Designing an antibody Fv against a bacterial DUF6883 domain-containing protein

How does an antibody grip a surface where charged side chains alternate with small residues that offer little besides backbone? That is the problem posed by the helices and loops of this site on a bacterial DUF6883 domain-containing protein. All structures and binding effects here are computed, not observed.

The target sequence: MRLPHAGGAYVPRGKVKGYLLSLSHPLGRSKARFFRGIGFDEQDAELLETELLRLAREGTVVERIPGDYGTKYIVRGGINTPAGERVSVTTVWLIETGQVRPRLVTAYPGEGSKGVE

The starting Fv: VH: DVQLQESGPSLVKPSQTLSLTCSVTGDSITNGGWSWIRKFPGNRLEYMGYVTYYGIARYNPSLKSRISITRDTSKNQYYLDLNSVTTEDTATYYCANGNLYYWGQGTLVTVSA VL: DIVLTQSPATLSVTPGNSVSLSCRASQSVGSRLHWYQQKSHESPRLLIKFASTLQSGIPSRFSGSGSGTDFTLSINSVETEDFGMYFCQQSSQQPLTFGGGTKLEIK

A model of the two together, with the target as the first chain:
Amino acid sequence: MRLPHAGGAYVPRGKVKGYLLSLSHPLGRSKARFFRGIGFDEQDAELLETELLRLAREGTVVERIPGDYGTKYIVRGGINTPAGERVSVTTVWLIETGQVRPRLVTAYPGEGSKGVE
Amino acid sequence: DVQLQESGPSLVKPSQTLSLTCSVTGDSITNGGWSWIRKFPGNRLEYMGYVTYYGIARYNPSLKSRISITRDTSKNQYYLDLNSVTTEDTATYYCANGNLYYWGQGTLVTVSA
Amino acid sequence: DIVLTQSPATLSVTPGNSVSLSCRASQSVGSRLHWYQQKSHESPRLLIKFASTLQSGIPSRFSGSGSGTDFTLSINSVETEDFGMYFCQQSSQQPLTFGGGTKLEIK
Repeated sequence: MRLPHAGGAYVPRGKVKGYLLSLSHPLGRSKARFFRGIGFDEQDAELLETELLRLAREGTVVERIPGDYGTKYIVRGGINTPAGERVSVTTVWLIETGQVRPRLVTAYPGEGSKGVE
Repeated sequence: DVQLQESGPSLVKPSQTLSLTCSVTGDSITNGGWSWIRKFPGNRLEYMGYVTYYGIARYNPSLKSRISITRDTSKNQYYLDLNSVTTEDTATYYCANGNLYYWGQGTLVTVSA
Repeated sequence: DIVLTQSPATLSVTPGNSVSLSCRASQSVGSRLHWYQQKSHESPRLLIKFASTLQSGIPSRFSGSGSGTDFTLSINSVETEDFGMYFCQQSSQQPLTFGGGTKLEIK
């Protein structure tokens, strides 16, 4: 199963720099440790966004979670690190009720991503 | 402000193990991956491998049977061991972070009888 | 392994003139091509990442272009501190590989 409308997927402003790569964000720190640990520096925010958008298009929906304000899609796939390694990542996308474009909510290690493939 | 510094012997005999240490300051080695690179006489650079943020090593296949990269998080250091060296392993050895943005100063290791 | 071929091997230039250095990959690396400078007795210094992104602290006379297999490092109005070795490096796949280098020297 593929993410609906994946070609229109987007990453909200500040999601990468202010959350996924921010070691000071109280809810995002563990994700920042992961992404920095696989090589994404603050200077690589645009690259990480590009890889996450590719994952939205090419990844596999592993769970669909309907809710009051829209449907969340859990999408798993590989991203290429700055050092040329493919690492498994899990992403959460929200399609709000009445909208079509998936919006990135969060990202974190995929199954088996402790090892670099 | 991350800094890397190589240390170890400058002379190693053929068939011995070349062992180097990289000391990292300004960041914890658990926050990223860490690499070894060498530069041969004649300016050829070779990527040797790296250790991941959680301690698993990945090696250039050309060195896989001879190379070991390990770390000690309590000392904030990581290590290169290269077994069974020959004169062809004479090179300047560099430590660097995983994406090669920051490099140590390099250390020349000569393999000679 | 991805082979990177740099040309020319040596480039002689009078300060004030502009130069271009070439790097060709044996297969596409997309934009995952980086440029380093190495002066005598120093470690490599990152100049350009991802084909065209200037690293912080690098003078704007340096620029990069290209994608896929053909890449160029340009130095506008070469200064005396620019002489030394230049290497390209790919990060499209492991193992990471480097080009053979271009020596930039005073004419």

Numbering runs sequentially along each chain, without an antibody scheme. Each candidate mutates the working design, the best so far, which is initially the starting Fv.

Problem. If the binder carried heavy-chain G32S, would its predicted binding get stronger?

Solution. No, it would stay about the same, so the working design stands. Glycine and serine at this CDR-H1 position both just graze target R36 and G37. Heavy-chain N31 gains a backbone hydrogen bond with target G37, and heavy-chain Y101 now rests against target D41, without evident benefit.

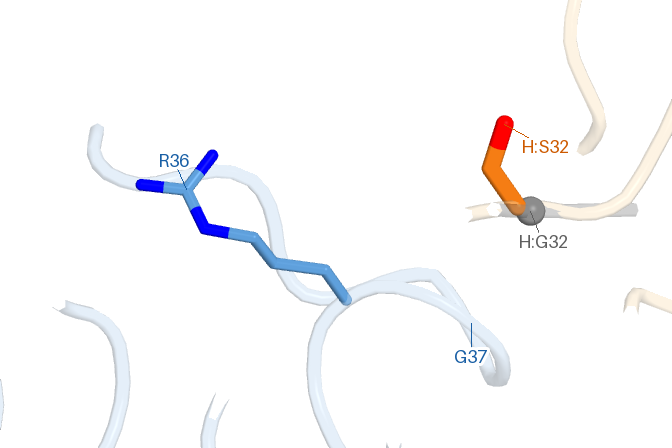
Heavy-chain G32S beside target R36 and G37, with the old side chain gray, the new one orange and target residues blue. Throughout, dashed lines are the polar contacts of just the one model drawn; the text counts only contacts that most of the models share.

Problem. Would heavy-chain Y50W/light-chain R32Q be expected to outcompete the working design?

Solution. No, plausibly it would lose. Heavy-chain Y50 lies against target E85, while light-chain R32 forms a salt bridge with target E51 and hydrogen bonds to the backbone of target N80 and T81. The candidate has no reliable pose. Glutamine lacks arginine's charge and reach, a likely cost, but the bulkier tryptophan may also contribute.

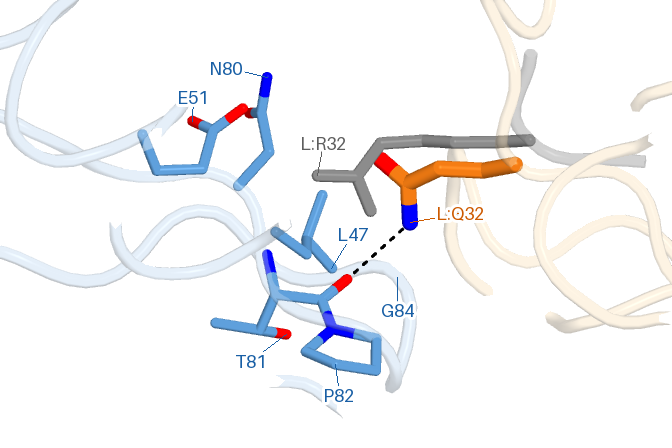
Light-chain R32Q with target E51, N80 and T81.

Problem. Say we put heavy-chain N31R into the binder. Gain, loss, or no real change?

Solution. A predicted gain, and the mutation joins the working design. In CDR-H1, asparagine brushes target R33, R36 and G37, and arginine only the latter two. Light-chain S92 gains a backbone hydrogen bond to target N80, while heavy-chain Y50 and light-chain Q94 lose their packing against target E85. These shifts do not clearly explain the gain.

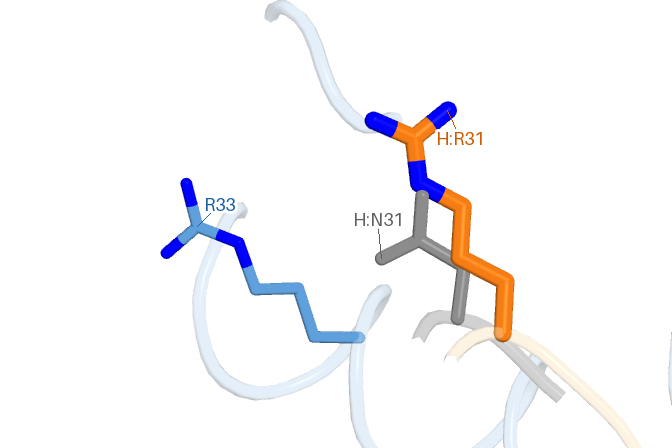
Heavy-chain N31R with target R33.

Problem. Is heavy-chain Y53V/Y54H expected to bind less well than the working design?

Solution. Yes, far weaker binding is predicted. In CDR-H2, heavy-chain Y53 covers target G37 and I38, and heavy-chain Y54 meets target K114 and G115. The candidate cannot be placed confidently. Smaller side chains probably give up broad contact surfaces, though the two effects cannot be separated.

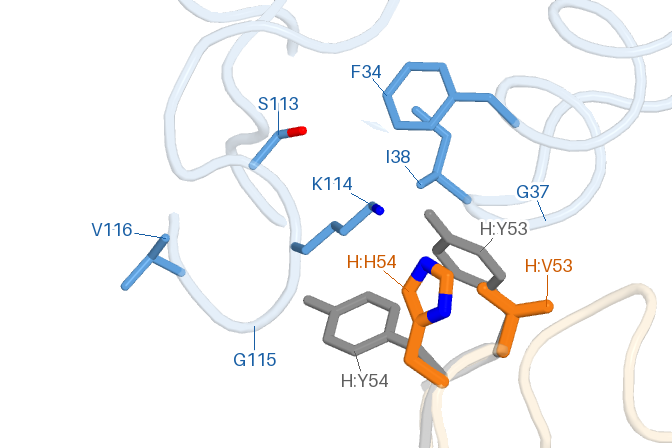
Heavy-chain Y53V/Y54H laid onto the earlier pose, with target G37, I38, K114 and G115.

Problem. Does heavy-chain G32D represent an improvement in predicted binding?

Solution. No, a large regression, with no dependable pose. Glycine lightly touches target R36 and G37. Since serine was tolerated here, aspartate's charge is a plausible culprit: a carboxylate is costly to strip of water and may sit poorly beside backbone carbonyls.

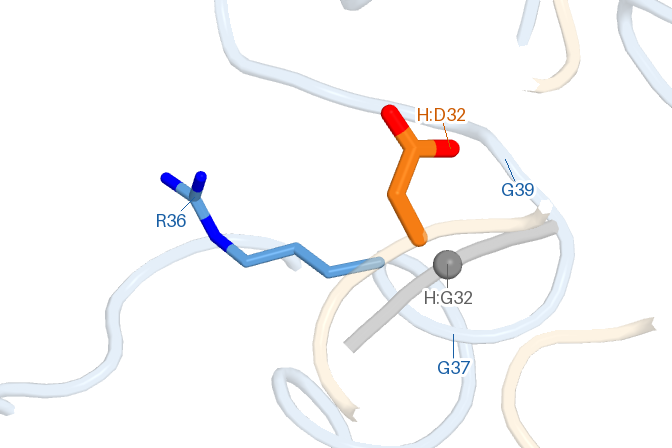
Heavy-chain G32D laid onto the earlier pose, with target R36, G37 and G39.

Problem. Tell me whether light-chain L96R leaves computed binding better or worse.

Solution. Much worse, by prediction. This CDR-L3 leucine makes a nonpolar contact with target A83, and with arginine no convincing complex emerges. A long, charged side chain presumably finds neither room nor a partner beside alanine's methyl group.

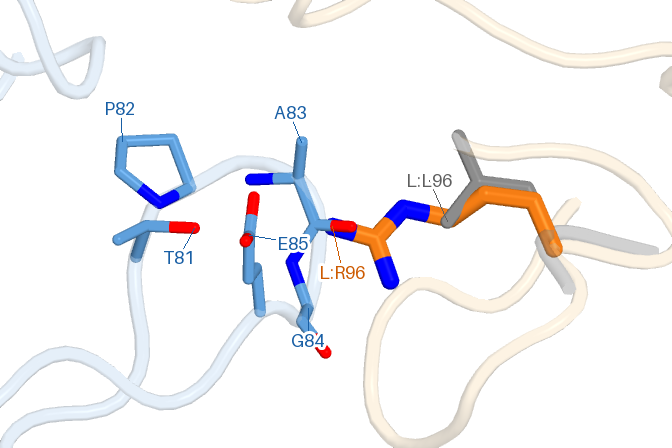
Light-chain L96R laid onto the earlier pose, with target T81 through E85.

Problem. If the binder carried heavy-chain Y102D, would its modelled binding strengthen?

Solution. No, it would weaken instead. The CDR-H3 tyrosine only skims target Q43, and aspartate makes no lasting contact. Elsewhere, heavy-chain Y53 loses target I38, light-chain S91 loses its hydrogen bonds to target P82 and G84, and heavy-chain R31 approaches the likewise positive target R36. The tyrosine may therefore help position the other loops.

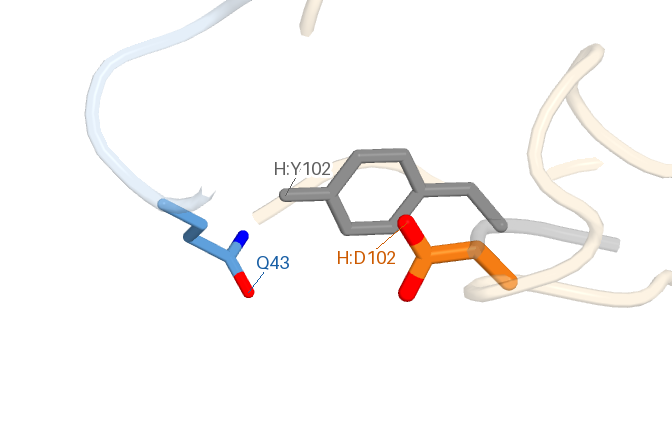
Heavy-chain Y102D with target Q43.

Problem. Would heavy-chain G32N/Y53P outcompete the working design?

Solution. No, it is predicted to lose badly. Asparagine trades glycine's faint contacts with target R36 and G37 for one with D41. Proline keeps tyrosine's contact with target G37 but loses I38. Heavy-chain Y54 shifts from target K114 toward R33 and G37, and light-chain S91 loses its backbone partners. Proline may reshape CDR-H2, but neither mutation is tested alone.

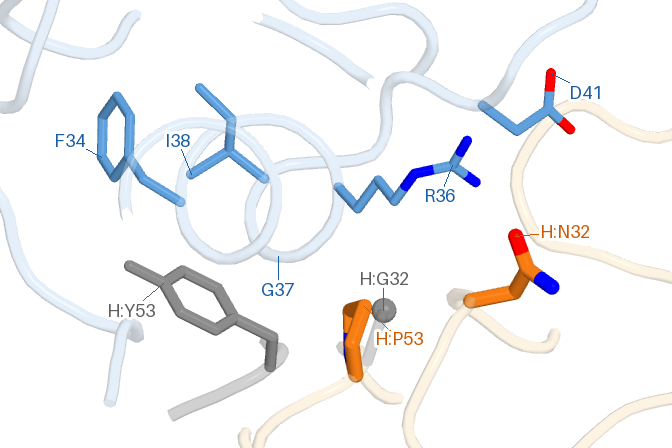
Heavy-chain G32N/Y53P with target R36, G37, I38 and D41.

Problem. Say we introduce light-chain S91L. Gain, loss, or no real change?

Solution. A large predicted loss. This CDR-L3 serine hydrogen bonds to the backbone of target P82, while its own backbone pairs with target G84. Leucine leaves the pose uncertain. It has no hydroxyl, and its bulk may hold the two backbones apart.

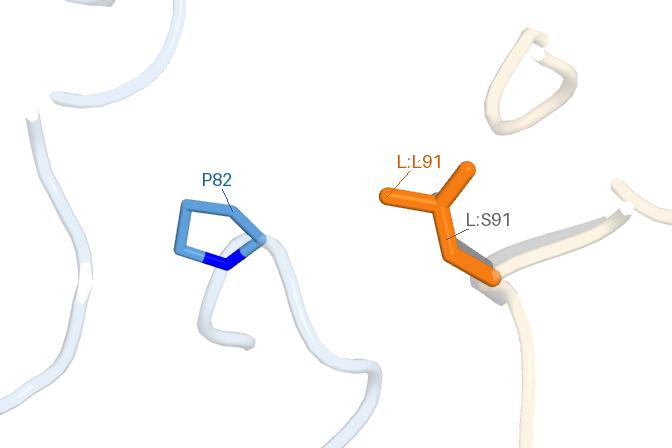
Light-chain S91L with target P82.

Problem. Is weaker binding expected from heavy-chain Y53I?

Solution. Yes, much weaker binding is predicted. Tyrosine lies against target G37 and I38, whereas isoleucine yields no trustworthy pose. Hydrophobicity alone seems insufficient. Glycine leaves a helix surface open to a flat ring, which isoleucine, valine and proline all lack.

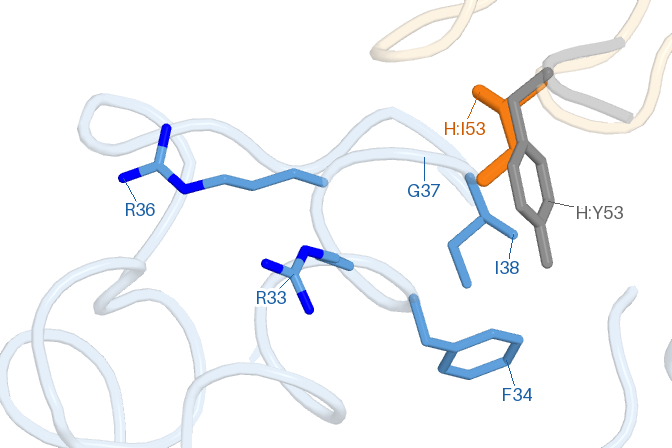
Heavy-chain Y53I laid onto the earlier pose, with target F34, G37 and I38.

Problem. Is heavy-chain Y101H an improvement in modelled binding?

Solution. No, the prediction is a steep regression. This CDR-H3 tyrosine presses against target Q43 and D44 and hydrogen bonds to the latter. With histidine the complex is unresolved. Although also aromatic and able to hydrogen bond, histidine is shorter and probably cannot do both jobs from the same place.

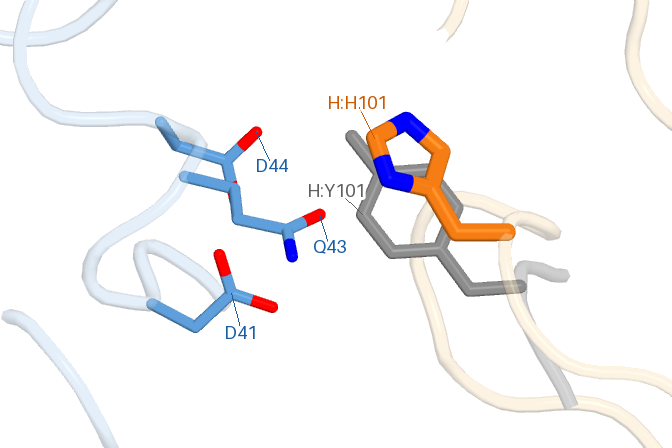
Heavy-chain Y101H with target D41, Q43 and D44.

Problem. Tell me whether light-chain S91K is predicted to bind better or worse than the working design.

Solution. Far worse, as modelled. Where serine bonds to the backbone of target P82 and G84, lysine gives no settled pose. With both a greasy and a charged replacement faring poorly, small size or the hydroxyl itself seems important.

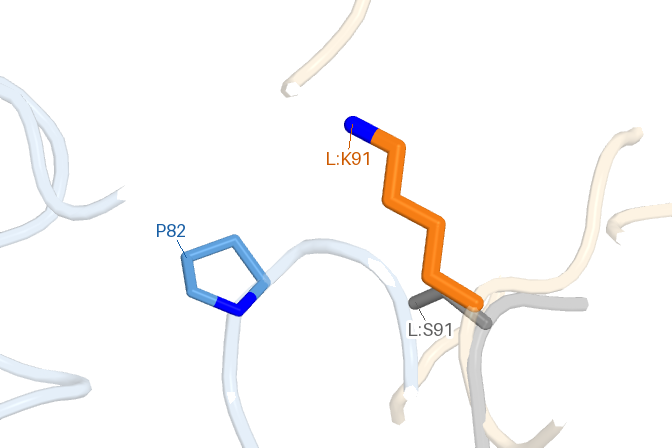
Light-chain S91K with target P82.

Problem. If the binder carried heavy-chain T52Y, would its predicted binding get stronger?

Solution. No, it would weaken sharply. This CDR-H2 threonine has no consistent target contact, and the candidate cannot be reliably positioned, so contacts offer no explanation. A rigid ring might crowd its neighbours in the loop.

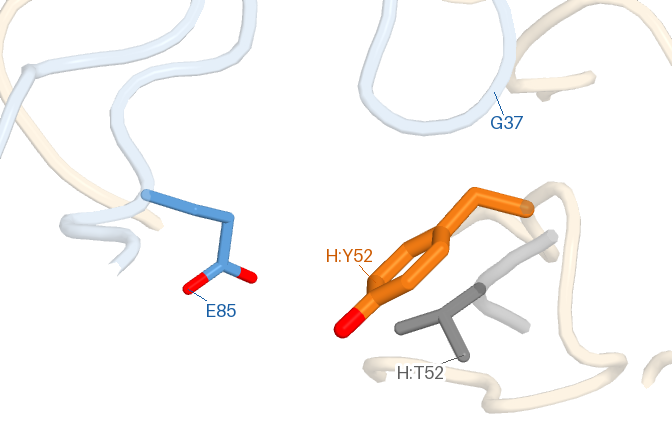
Heavy-chain T52Y with target G37 and E85.

Problem. Would heavy-chain G32M be expected to outcompete the working design?

Solution. Yes, plausibly it would, and it is carried forward. Glycine grazes target R36 and G37, and methionine only G37, so the contacts leave the gain unexplained. Evidently a flexible, uncharged side chain fits, suggesting that aspartate's trouble was not simply size.

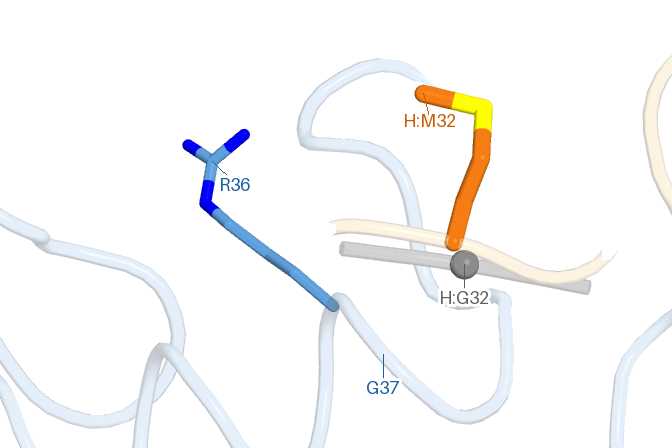
Heavy-chain G32M with target R36 and G37.

Problem. Say we make heavy-chain T52R/light-chain S92T. Gain, loss, or no real change?

Solution. A predicted gain, and both mutations are kept. Where heavy-chain T52 had no steady partner, arginine forms a salt bridge with target E85, against which heavy-chain Y50 and R58 now settle. Light-chain T92 gives up serine's backbone hydrogen bond to target N80 and just brushes G84. Heavy-chain Y50 replaces light-chain L96 against target A83, and light-chain S91 loses its bond to target P82. The salt bridge, which tyrosine could not supply, is an attractive explanation, but neither mutation can be credited alone.

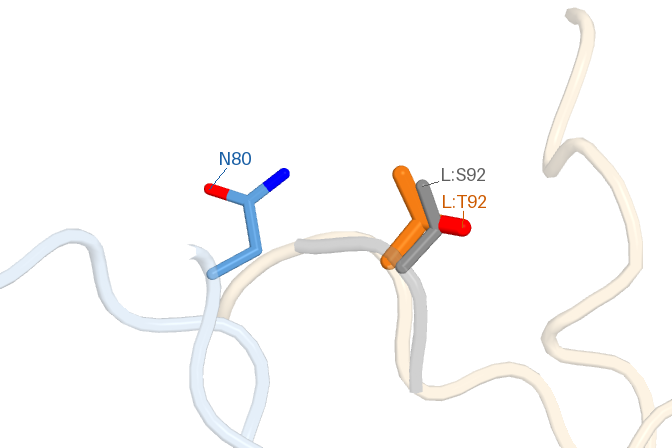
Light-chain S92T with target N80.

The best design overall carries heavy-chain N31R/G32M/T52R and light-chain S92T. It is predicted to bind far better than the start, with a confidently modelled interface.

Its sequence: VH: DVQLQESGPSLVKPSQTLSLTCSVTGDSITRMGWSWIRKFPGNRLEYMGYVRYYGIARYNPSLKSRISITRDTSKNQYYLDLNSVTTEDTATYYCANGNLYYWGQGTLVTVSA VL: DIVLTQSPATLSVTPGNSVSLSCRASQSVGSRLHWYQQKSHESPRLLIKFASTLQSGIPSRFSGSGSGTDFTLSINSVETEDFGMYFCQQSTQQPLTFGGGTKLEIK

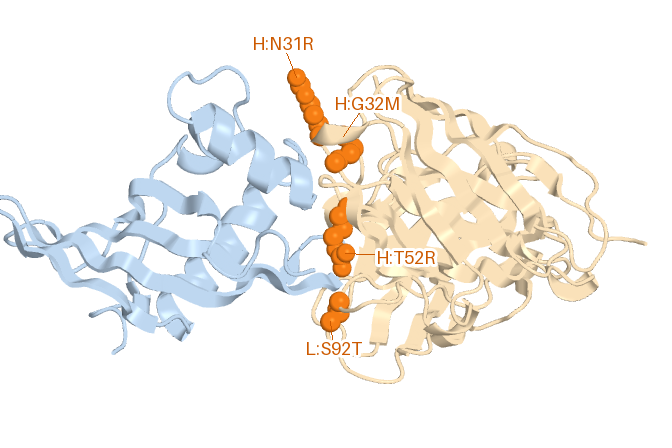
The whole final complex, with the target pale blue, the binder pale orange and side chains that differ from the start as orange spheres.

What, then, does this target want? The predictions favor positive partners for its acids: heavy-chain R52 and R58 at target E85, light-chain R32 at target E51, and light-chain K49 at target D44. They favor aromatic rings, with heavy-chain Y53 over target G37 and I38 and light-chain F50 against target L47. Heavy-chain Y50 and Y101 combine ring packing with hydrogen bonds to target E85 and D44, respectively. Along the target backbone at A83 and G84, they favor close hydrogen bonding from light-chain Q94 and a small light-chain S91. At the rim, heavy-chain R31 and M32 are preferred, for reasons that remain unclear.

The predictions argue against shrinking heavy-chain Y53 or Y101, enlarging light-chain S91, and placing arginine at light-chain 96, tyrosine at heavy-chain 52, or aspartate at heavy-chain 32 or 102.